The target is small ribosomal subunit protein uS15 from Leptospira biflexa serovar Patoc.

Target sequence (its residues take no chain prefix): MITKEQKQQIIATFGSKPNDTGSAEVQIALLDSRIKDLTEHFKANKKDFHSRRGLIAMVNQRKSLLEYLKRSNLESYKKLIEKLGLRK

Starting antibody Fv, with heavy (HC) and light (LC) chains each numbered sequentially: VH: QVQLVQSGAEVKKPGASVKVSCKASGYTSVSYTMHWVRQAPGQGLEWMGRILVIWNAAKYAPRLQDRVTMTRDTSTSTVYMELSSLRSEDTAVYYCARTENSPMQYWGQGTTVTVSS VL: DVVMTQSPLSLPVTLGQPASISCKSSQSVDPKHVLSYINWFQQRPGQSPRRLIYEISNRSSGVPDRFSGSGSGTDFTLKISRVEAEDVGVYYCMQTNDLVYTFGQGTRLEIK

Co-folded model of the target and the binder:
């Protein structure tokens, strides 16, 4: 789903430096892109129950990382949820 | 296979803006990169910028960043490129190019934009 | 910023003979860094560009095996083992480095 090039674009867009592969911001962005792609896949393939379980797990993981980011760096959290379209 | 269909040719006056669309058909993935590349008459290819479609997140070529805007409409699988403050030097064919599995894998048919008084 | 220099700019070739197009980058391209890959595109007369080669040496789907890419460091090459009439067009190399994309100036291949 995500190419090596797209992953590097995500790291550059959401990381704090060019090779920031381990930050919460990058991990959340990577999860978000996979969640959105799998959601579109599920709409087209409603009989894929294994993908549904995987989707739920990723949504929960994203939530946990977002809560961690909010506690550890509120300003980064606010910018990230705006960029990902998750504002509320 | 992804097919990219661009909007029709445009004729503009200097100082105006142009907005070119690029619509994908068939596949509903939202996790792709759309590039815009232009080619002036008799010249080579010039990269204008790209958009990470799922986040509406764009990066532009430094020479154009003050005049170019890239957006998308996920409900119609359409990406837009708008170039403002047009000059005669902006006369070109404008291409969208889509990265799915590797860089610029699919290309649109091109949109001719002519800027003349 | 990266400058991509192609040579020759004009390449007349006899049908059935090999052709070779050089692309030189002003900055080193390291295959281990995905941001520094060389790609090759073909533009036939009156058509949109089409990707031939990605990541230095990988042929795109549907590209004949007479096309091959190679190189390292700052020097890269596209080779056509036996030129056919359908190969007429302009060939571009492209580098992505630091998320900016840069094309070479193009090489026009013609049948003489």
């Amino acid at each position: 789903m995500i190419t090596k090039e797209q992953k590097q674009q995500i790291i550059a867009t959401f990381g704090s430096k060019p090779n920031d592969t381990g930050s919460a911001e990058v991990q959340i962005a990577l999860l978000d892109s996979r969640i959105k792609d799998l959601t579109e896949h599920f709409k087209a393939n409603k009989k894929d129950f294994h993908s549904r379980r995987g989707l739920i797990a990723m949504v929960n993981q994203r939530k946990s990382l977002l809560e961690y980011l909010k506690r550890s760096n509120l300003e980064s959290y606010k910018k990230l949820i705006e960029k990902l379209g998750l504002r509320k | 296979q992804v097919q990219l269909v661009q909007s029709g040719a445009e004729v503009k006056k200097p100082g105006a803006s142009v907005k070119v669309s690029c619509k994908a058909s068939g596949y509903t993935s939202v996790s792709y990169t759309m590039h815009w590349v232009r080619q002036a008459p008799g010249q080579g290819l010039e990269w204008m910028g790209r958009i990470l479609v799922i986040w509406n997140a764009a990066k532009y070529a430094p020479r154009l960043q003050d005049r170019v805007t890239m957006t998308r409409d996920t409900s119609t699988s359409t990406v837009y490129m708008e170039l403002s403050s047009l000059r005669s030097e902006d006369t070109a064919v404008y291409y969208c190019a889509r990265t799915e599995n590797s860089p610029m894998q699919y290309w649109g048919q091109g949109t001719t934009v002519t800027v003349s008084s | 910023d990266v400058v991509m220099t192609q040579s020759p700019l004009s390449l007349p070739v006899t049908l059935g003979q090999p052709a070779s197009i050089s692309c030189k980058s002003s900055q080193s391209v390291d295959p281990k860094h995905v941001l520094s890959y060389i790609n090759w595109f073909q533009q036939r007369p009156g058509q949109s560009p089409r990707r031939l080669i990605y990541e230095i040496s990988n042929r795109s789907s549907g590209v004949p095996d007479r096309f091959s890419g190679s190189g390292s460091g700052t020097d890269f090459t596209l080779k056509i083992s036996r030129v056919e009439a359908e190969d007429v067009g302009v060939y571009y190399c492209m580098q992505t480095n630091d998320l900016v994309y840069t094309f070479g100036q193009g090489t026009r291949l013609e049948i003489k």

All structures and binding outcomes here are computational predictions, and none has been measured.

Q: Is HC p.Val30Thr predicted to be deleterious to binding?

A: Yes, severely, so the starting design remains the parent, the best design so far. In CDR-H1, HC Val30 rests against Lys36 and Glu40 while its backbone hydrogen-bonds to Asp37. Threonine swaps a methyl for a hydroxyl, which may suit those side chains' carbon stems poorly, but the variant cannot be placed reliably, leaving the cause uncertain.

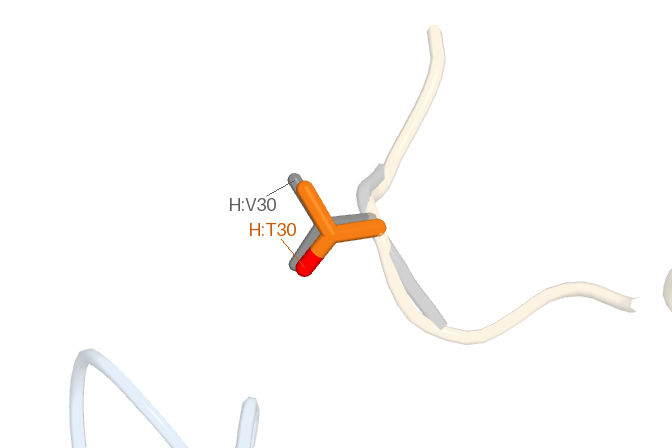
HC p.Val30Thr, with the old binder laid onto the new pose (old side chain gray, new orange); target residues, otherwise blue, are too distant to draw. These views use one predicted model apiece and draw its polar contacts as dashes; only those that persist from model to model count as bonds in the text.

Q: How is HC p.Trp55Tyr + HC p.Glu100Tyr expected to alter the interaction?

A: The predicted interaction is enhanced, and both substitutions are kept. In CDR-H2, HC Trp55 contacts Ile10, Phe14, Ala29, Ser33 and Leu84 and hydrogen-bonds to Asp32. The smaller tyrosine gives up Ile10 and Ala29 but adds packing against Asp32 and a bond to the Ser33 backbone, plausibly suiting this partly polar patch. HC position 100 only grazes the target either way. This step alone cannot apportion the credit.

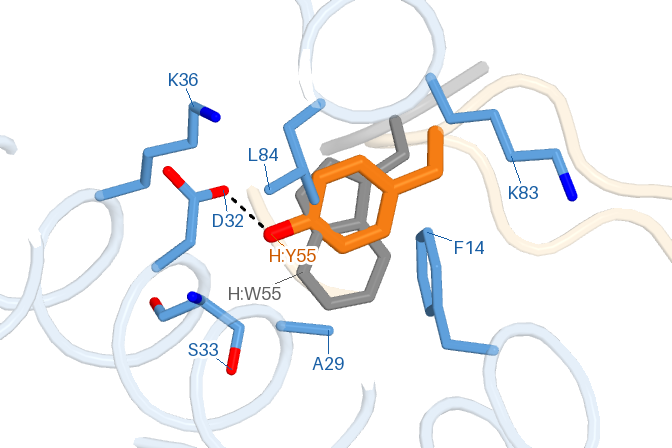
HC p.Trp55Tyr among Phe14, Asp32, Ser33 and Leu84.

Q: Is the HC p.Arg50Thr variant a stronger predicted binder than the parent?

A: Yes, it is modelled as stronger and becomes the parent. HC Arg50 in CDR-H2 lies against Gln9, whereas threonine merely brushes Glu5 and Gln9. Other contacts also go, including HC Thr33's hydrogen bond to Gln6. The contacts do not explain the gain, though a bulky, charged side chain may be costly to accommodate here.

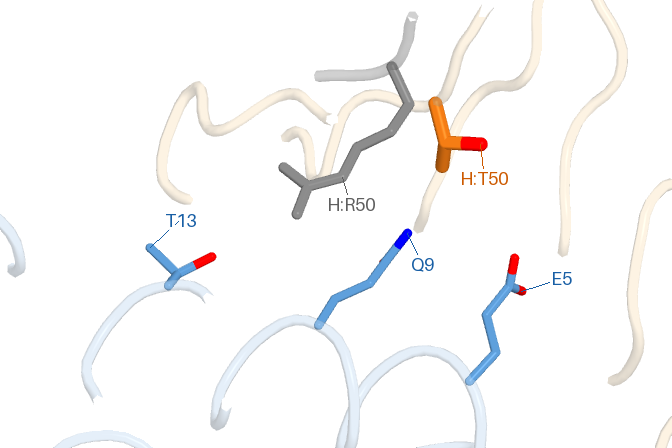
HC p.Arg50Thr near Glu5, Gln9 and Thr13.

Q: True or false: HC p.Thr50Arg + LC p.Leu99Tyr is predicted to outperform the parent.

A: False, it would underperform, and neither substitution is kept. Arginine hydrogen-bonds to Gln9 and Thr13, while LC position 99 in CDR-L3 shifts from Gln8 and Gln9 to Ala12. HC His35 and HC Thr99 lose their bonds to Glu5, which may outweigh the additions.

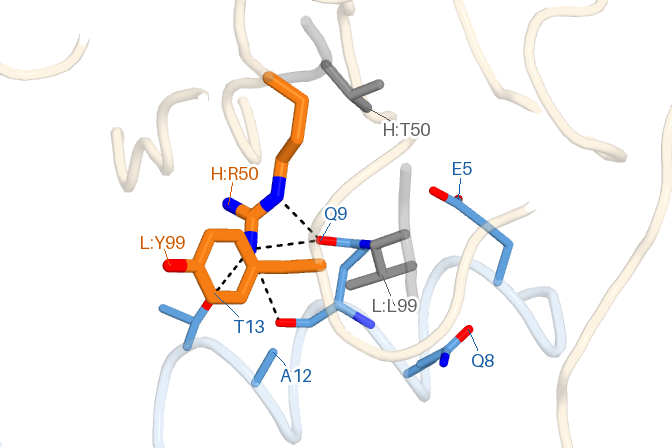
HC p.Thr50Arg + LC p.Leu99Tyr with Glu5, Gln8, Gln9, Ala12 and Thr13.

Q: Is HC p.Ser29Lys deleterious to modelled binding?

A: No; it is slightly advantageous and is carried forward. HC Ser29 hydrogen-bonds to Asp37; the longer lysine lies along Asp37 and reaches the Met1 backbone. HC Val30 and HC Ser31 gain bonds to Asp37, suggesting that CDR-H1 sits better on this acidic patch.

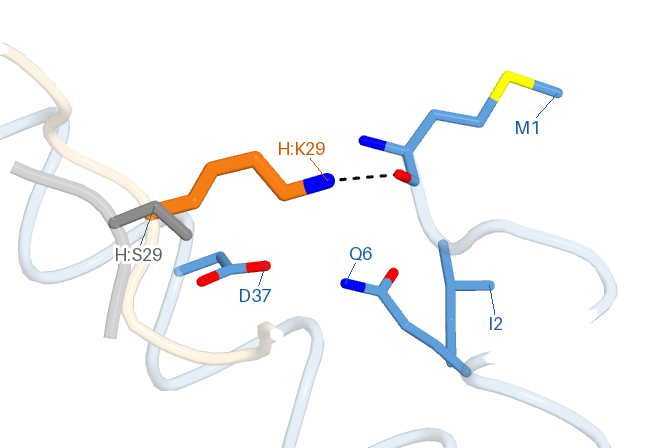
HC p.Ser29Lys with Met1, Ile2, Gln6 and Asp37.

Q: How does LC p.Glu55Tyr alter the computed interaction?

A: It is slightly diminished, and the parent stays. In CDR-L2, a salt bridge to Lys4 gives way to a tyrosine hydrogen bond to Glu5. HC His35 and HC Thr99 again lose their bonds to Glu5, so the new contact may come at their expense.

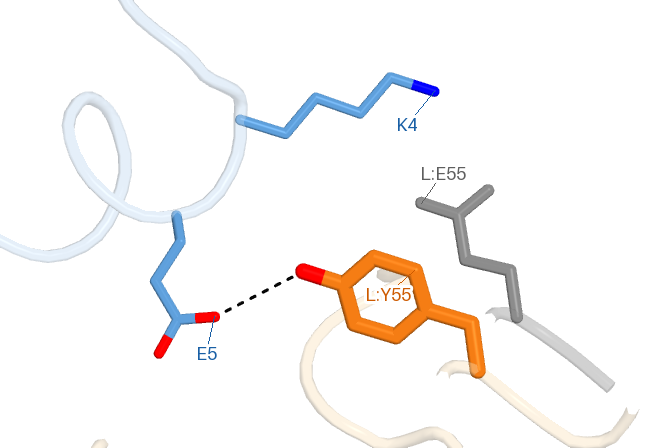
LC p.Glu55Tyr beside Lys4 and Glu5.

Q: Is HC p.Ser31Asn + HC p.Thr99Asn expected to bind more strongly than the parent?

A: No, the two are predicted to be equivalent, and the pair is dropped. HC position 31 trades hydrogen bonds to Asp37 for bonds to Ser33, and HC position 99 loses its hold on Glu5. A new salt bridge from HC Lys29 to Asp37 may help compensate.

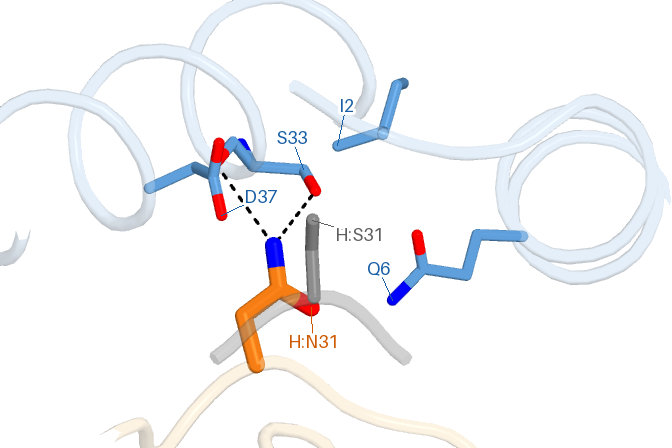
HC p.Ser31Asn with Ile2, Gln6, Ser33 and Asp37.

Q: True or false: HC p.Thr28Asn would outperform the parent in predicted binding.

A: False, the two would tie, so threonine stays. Either side chain only skims Glu40, as suits a tolerant position at the interface's edge. Neighboring HC Tyr27 picks up contacts with His41 and Ala44, without net benefit.

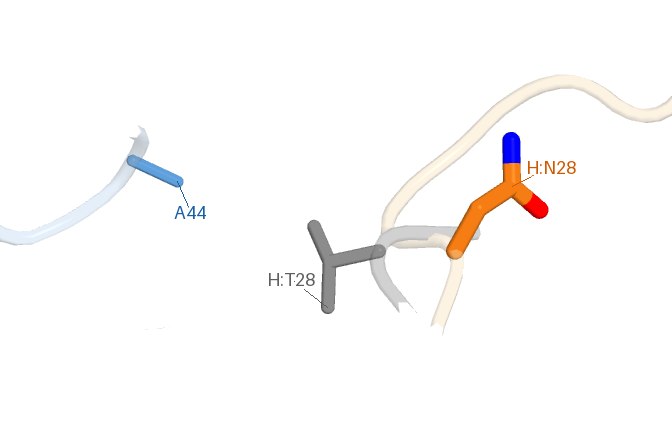
HC p.Thr28Asn near Ala44.

Q: Is HC p.Thr50Arg, on its own, predicted to harm binding?

A: No, it is neutral in this parent, which keeps threonine. Arginine turns a glancing contact with Gln9 into packing and a hydrogen bond, and HC Tyr32 and HC Thr33 gain bonds to Gln6. Lost packing, of HC Thr33 against Gln9 and LC Leu99 against Gln8, may cancel those gains.

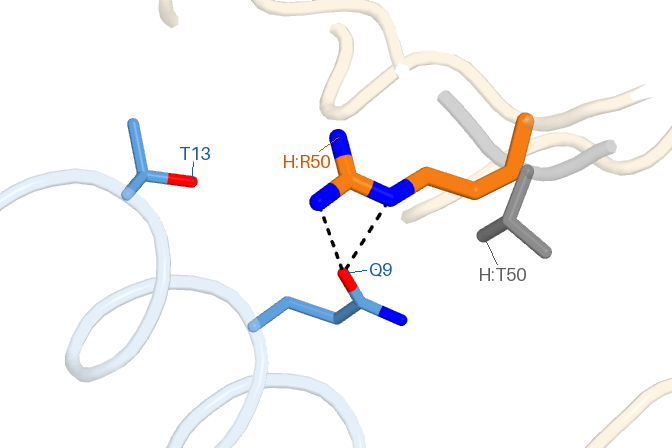
HC p.Thr50Arg beside Gln9 and Thr13.

Q: How does LC p.Leu99Tyr alone affect the modelled interaction?

A: It leaves it essentially unaltered, and leucine is retained. The larger ring meets Ala12 instead of Gln8 and Gln9. LC Val34 and LC Tyr37 gain contacts with Lys4, while HC Tyr55 loses packing against Ser33, apparently an even trade.

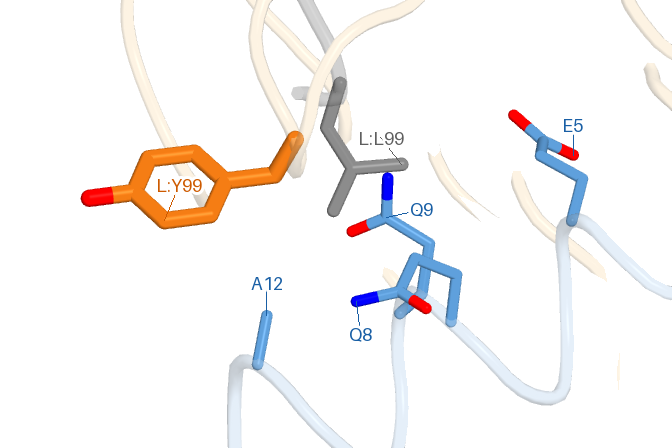
LC p.Leu99Tyr with Glu5, Gln8, Gln9 and Ala12.

Q: Is the HC p.Val30Leu variant a stronger predicted binder than the parent?

A: No, it is equivalent, so valine stays. Leucine preserves the backbone bond to Asp37 and the contact with Glu40, but not that with Lys36. Set beside the threonine result, this suggests that nonpolar character matters more here than exact size.

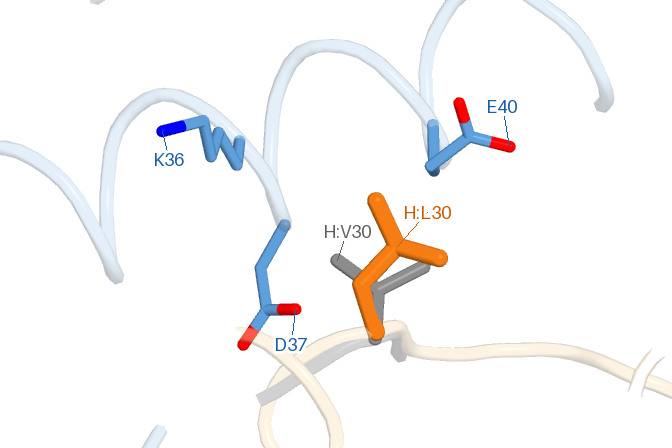
HC p.Val30Leu with Lys36, Asp37 and Glu40.

Q: True or false: HC p.Tyr32Asn is expected to outperform the parent.

A: True, by a slight margin, and it becomes the parent. Both side chains make only faint contact with Gln6. Elsewhere, the HC Thr99 backbone gains a hydrogen bond to Gln6 and LC Glu55 loses its salt bridge to Lys4. Any benefit is probably indirect, perhaps because the smaller residue lets nearby loops settle.

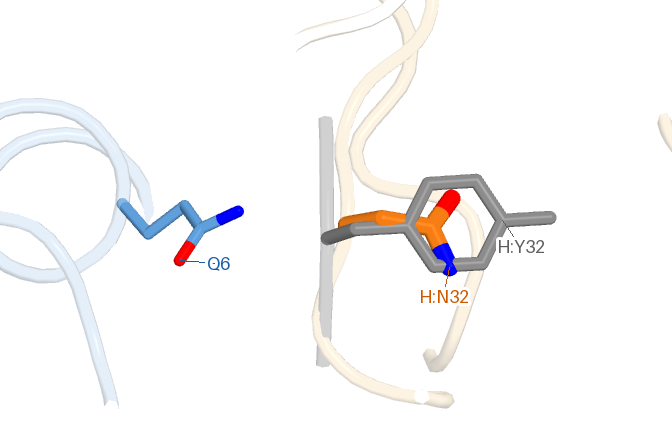
HC p.Tyr32Asn near Gln6.

Q: Is HC p.Thr50Arg + HC p.Asn101Asp deleterious to computed binding?

A: Yes, and the pair is discarded. Arginine makes fuller contact with Gln9, while HC position 101 in CDR-H3 hardly reaches Thr3 in either form. Despite new contacts elsewhere, HC Leu52 leaves Ile10 and HC Thr99 loses its backbone bond to Gln6, which may contribute to the decline.

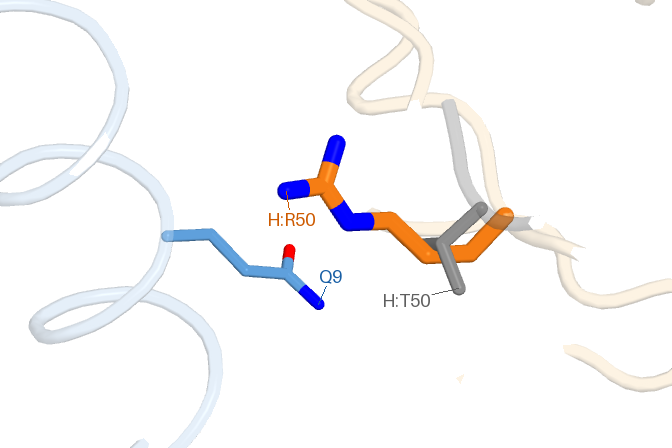
HC p.Thr50Arg beside Gln9.

Q: What does HC p.Asn101Asp alone do to the predicted interaction?

A: It leaves it about the same and is not kept. Aspartate, like asparagine, only grazes Thr3, and LC His33 replaces LC Leu35 against Gln8. The HC Thr99 bond to Gln6 disappears here too, so the preceding decline more likely reflects arginine or the combination.

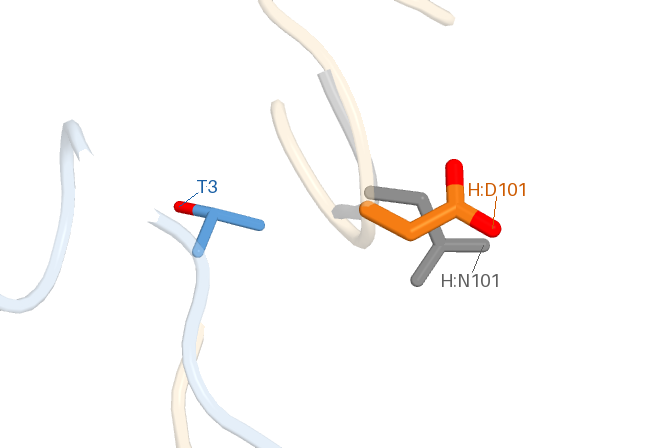
HC p.Asn101Asp near Thr3.

Q: Is the HC p.Tyr100Glu variant modelled as a stronger binder than the parent?

A: No, it is modelled as equivalent, and tyrosine stays. Neither side chain does more than brush Thr3 and Gln6. Since this reversal costs nothing evident, HC Tyr55 probably supplies the gain in the second step, although the parent now differs.

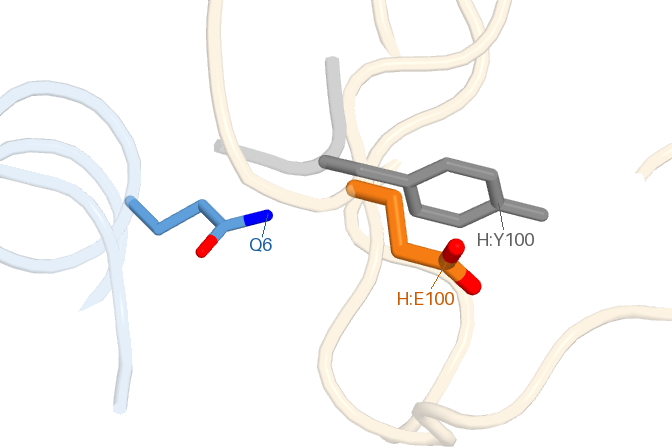
HC p.Tyr100Glu near Gln6.

Q: True or false: with HC Asn32 in place, HC p.Thr50Arg alone is predicted to outperform the parent.

A: False, it would slightly underperform, so the parent stands. Arginine again lies against Gln9 and bonds to it, but CDR-H1 loses the HC Lys29 bond to Gln6, HC Val30's packing against Asp37 and the HC Ser31 side-chain bond to Asp37. The local gain seems to be paid for elsewhere.

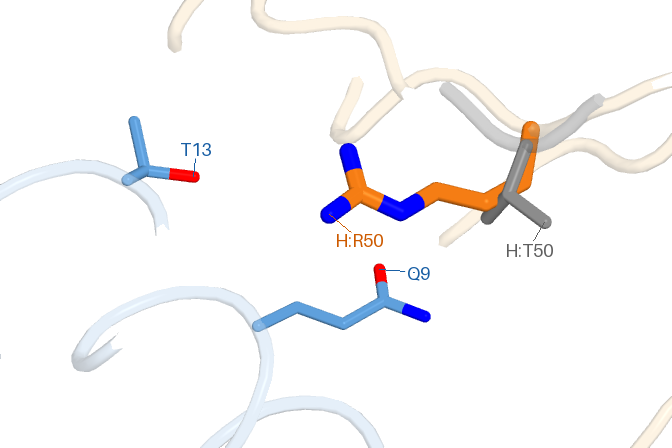
HC p.Thr50Arg with Gln9 and Thr13.

Q: Is HC p.Ser31Gln expected to be deleterious to binding?

A: No, it is predicted to be neutral, and serine is retained. Glutamine keeps the backbone bond to Gln6 but replaces the Asp37 bonds with packing against Ile2, Ser33 and Asp37 and a bond to the Ser33 backbone. HC Lys29 and HC Val30 lose hydrogen bonds, possibly offsetting the extra reach.

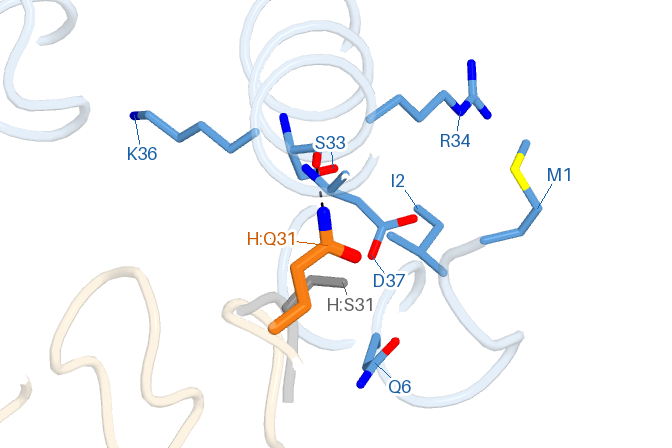
HC p.Ser31Gln with Ile2, Gln6, Ser33 and Asp37.

The best design overall is: VH: QVQLVQSGAEVKKPGASVKVSCKASGYTKVSNTMHWVRQAPGQGLEWMGTILVIYNAAKYAPRLQDRVTMTRDTSTSTVYMELSSLRSEDTAVYYCARTYNSPMQYWGQGTTVTVSS VL: DVVMTQSPLSLPVTLGQPASISCKSSQSVDPKHVLSYINWFQQRPGQSPRRLIYEISNRSSGVPDRFSGSGSGTDFTLKISRVEAEDVGVYYCMQTNDLVYTFGQGTRLEIK

It carries HC p.Ser29Lys + HC p.Tyr32Asn + HC p.Arg50Thr + HC p.Trp55Tyr + HC p.Glu100Tyr. Its predicted binding is far better than the starting design's, with moderate confidence in the modelled interface.

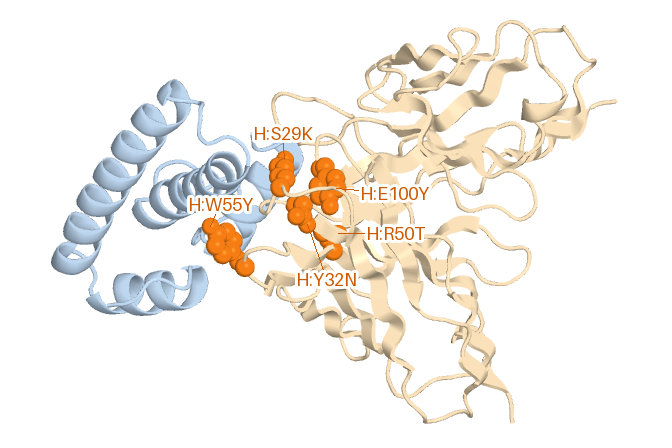
The final complex, with the target pale blue, the binder pale orange and side chains that differ from the start as orange spheres.

The predictions favor a CDR-H1 gathered around Asp37, with lysine at HC 29, nonpolar valine or leucine at HC 30, and a hydrogen-bonding residue such as serine or glutamine at HC 31. Asparagine has a slight edge over tyrosine at HC 32. Tyrosine appears preferred at HC 55, where it combines ring packing against Phe14 and Leu84 with bonds to Asp32 and Ser33. Along the helix from Lys4 to Ile10, HC Leu52, LC Leu35 and LC Leu99 supply nonpolar packing, while HC His35 and LC Tyr101 hydrogen-bond to Glu5.

HC positions 28, 100 and 101 are peripheral and tolerate the single substitutions tried. The predictions argue strongly against threonine at HC 30 and mildly against tyrosine at LC 55. At HC 50 they favor small, uncharged threonine over arginine, which makes more contact with Gln9 yet at best ties.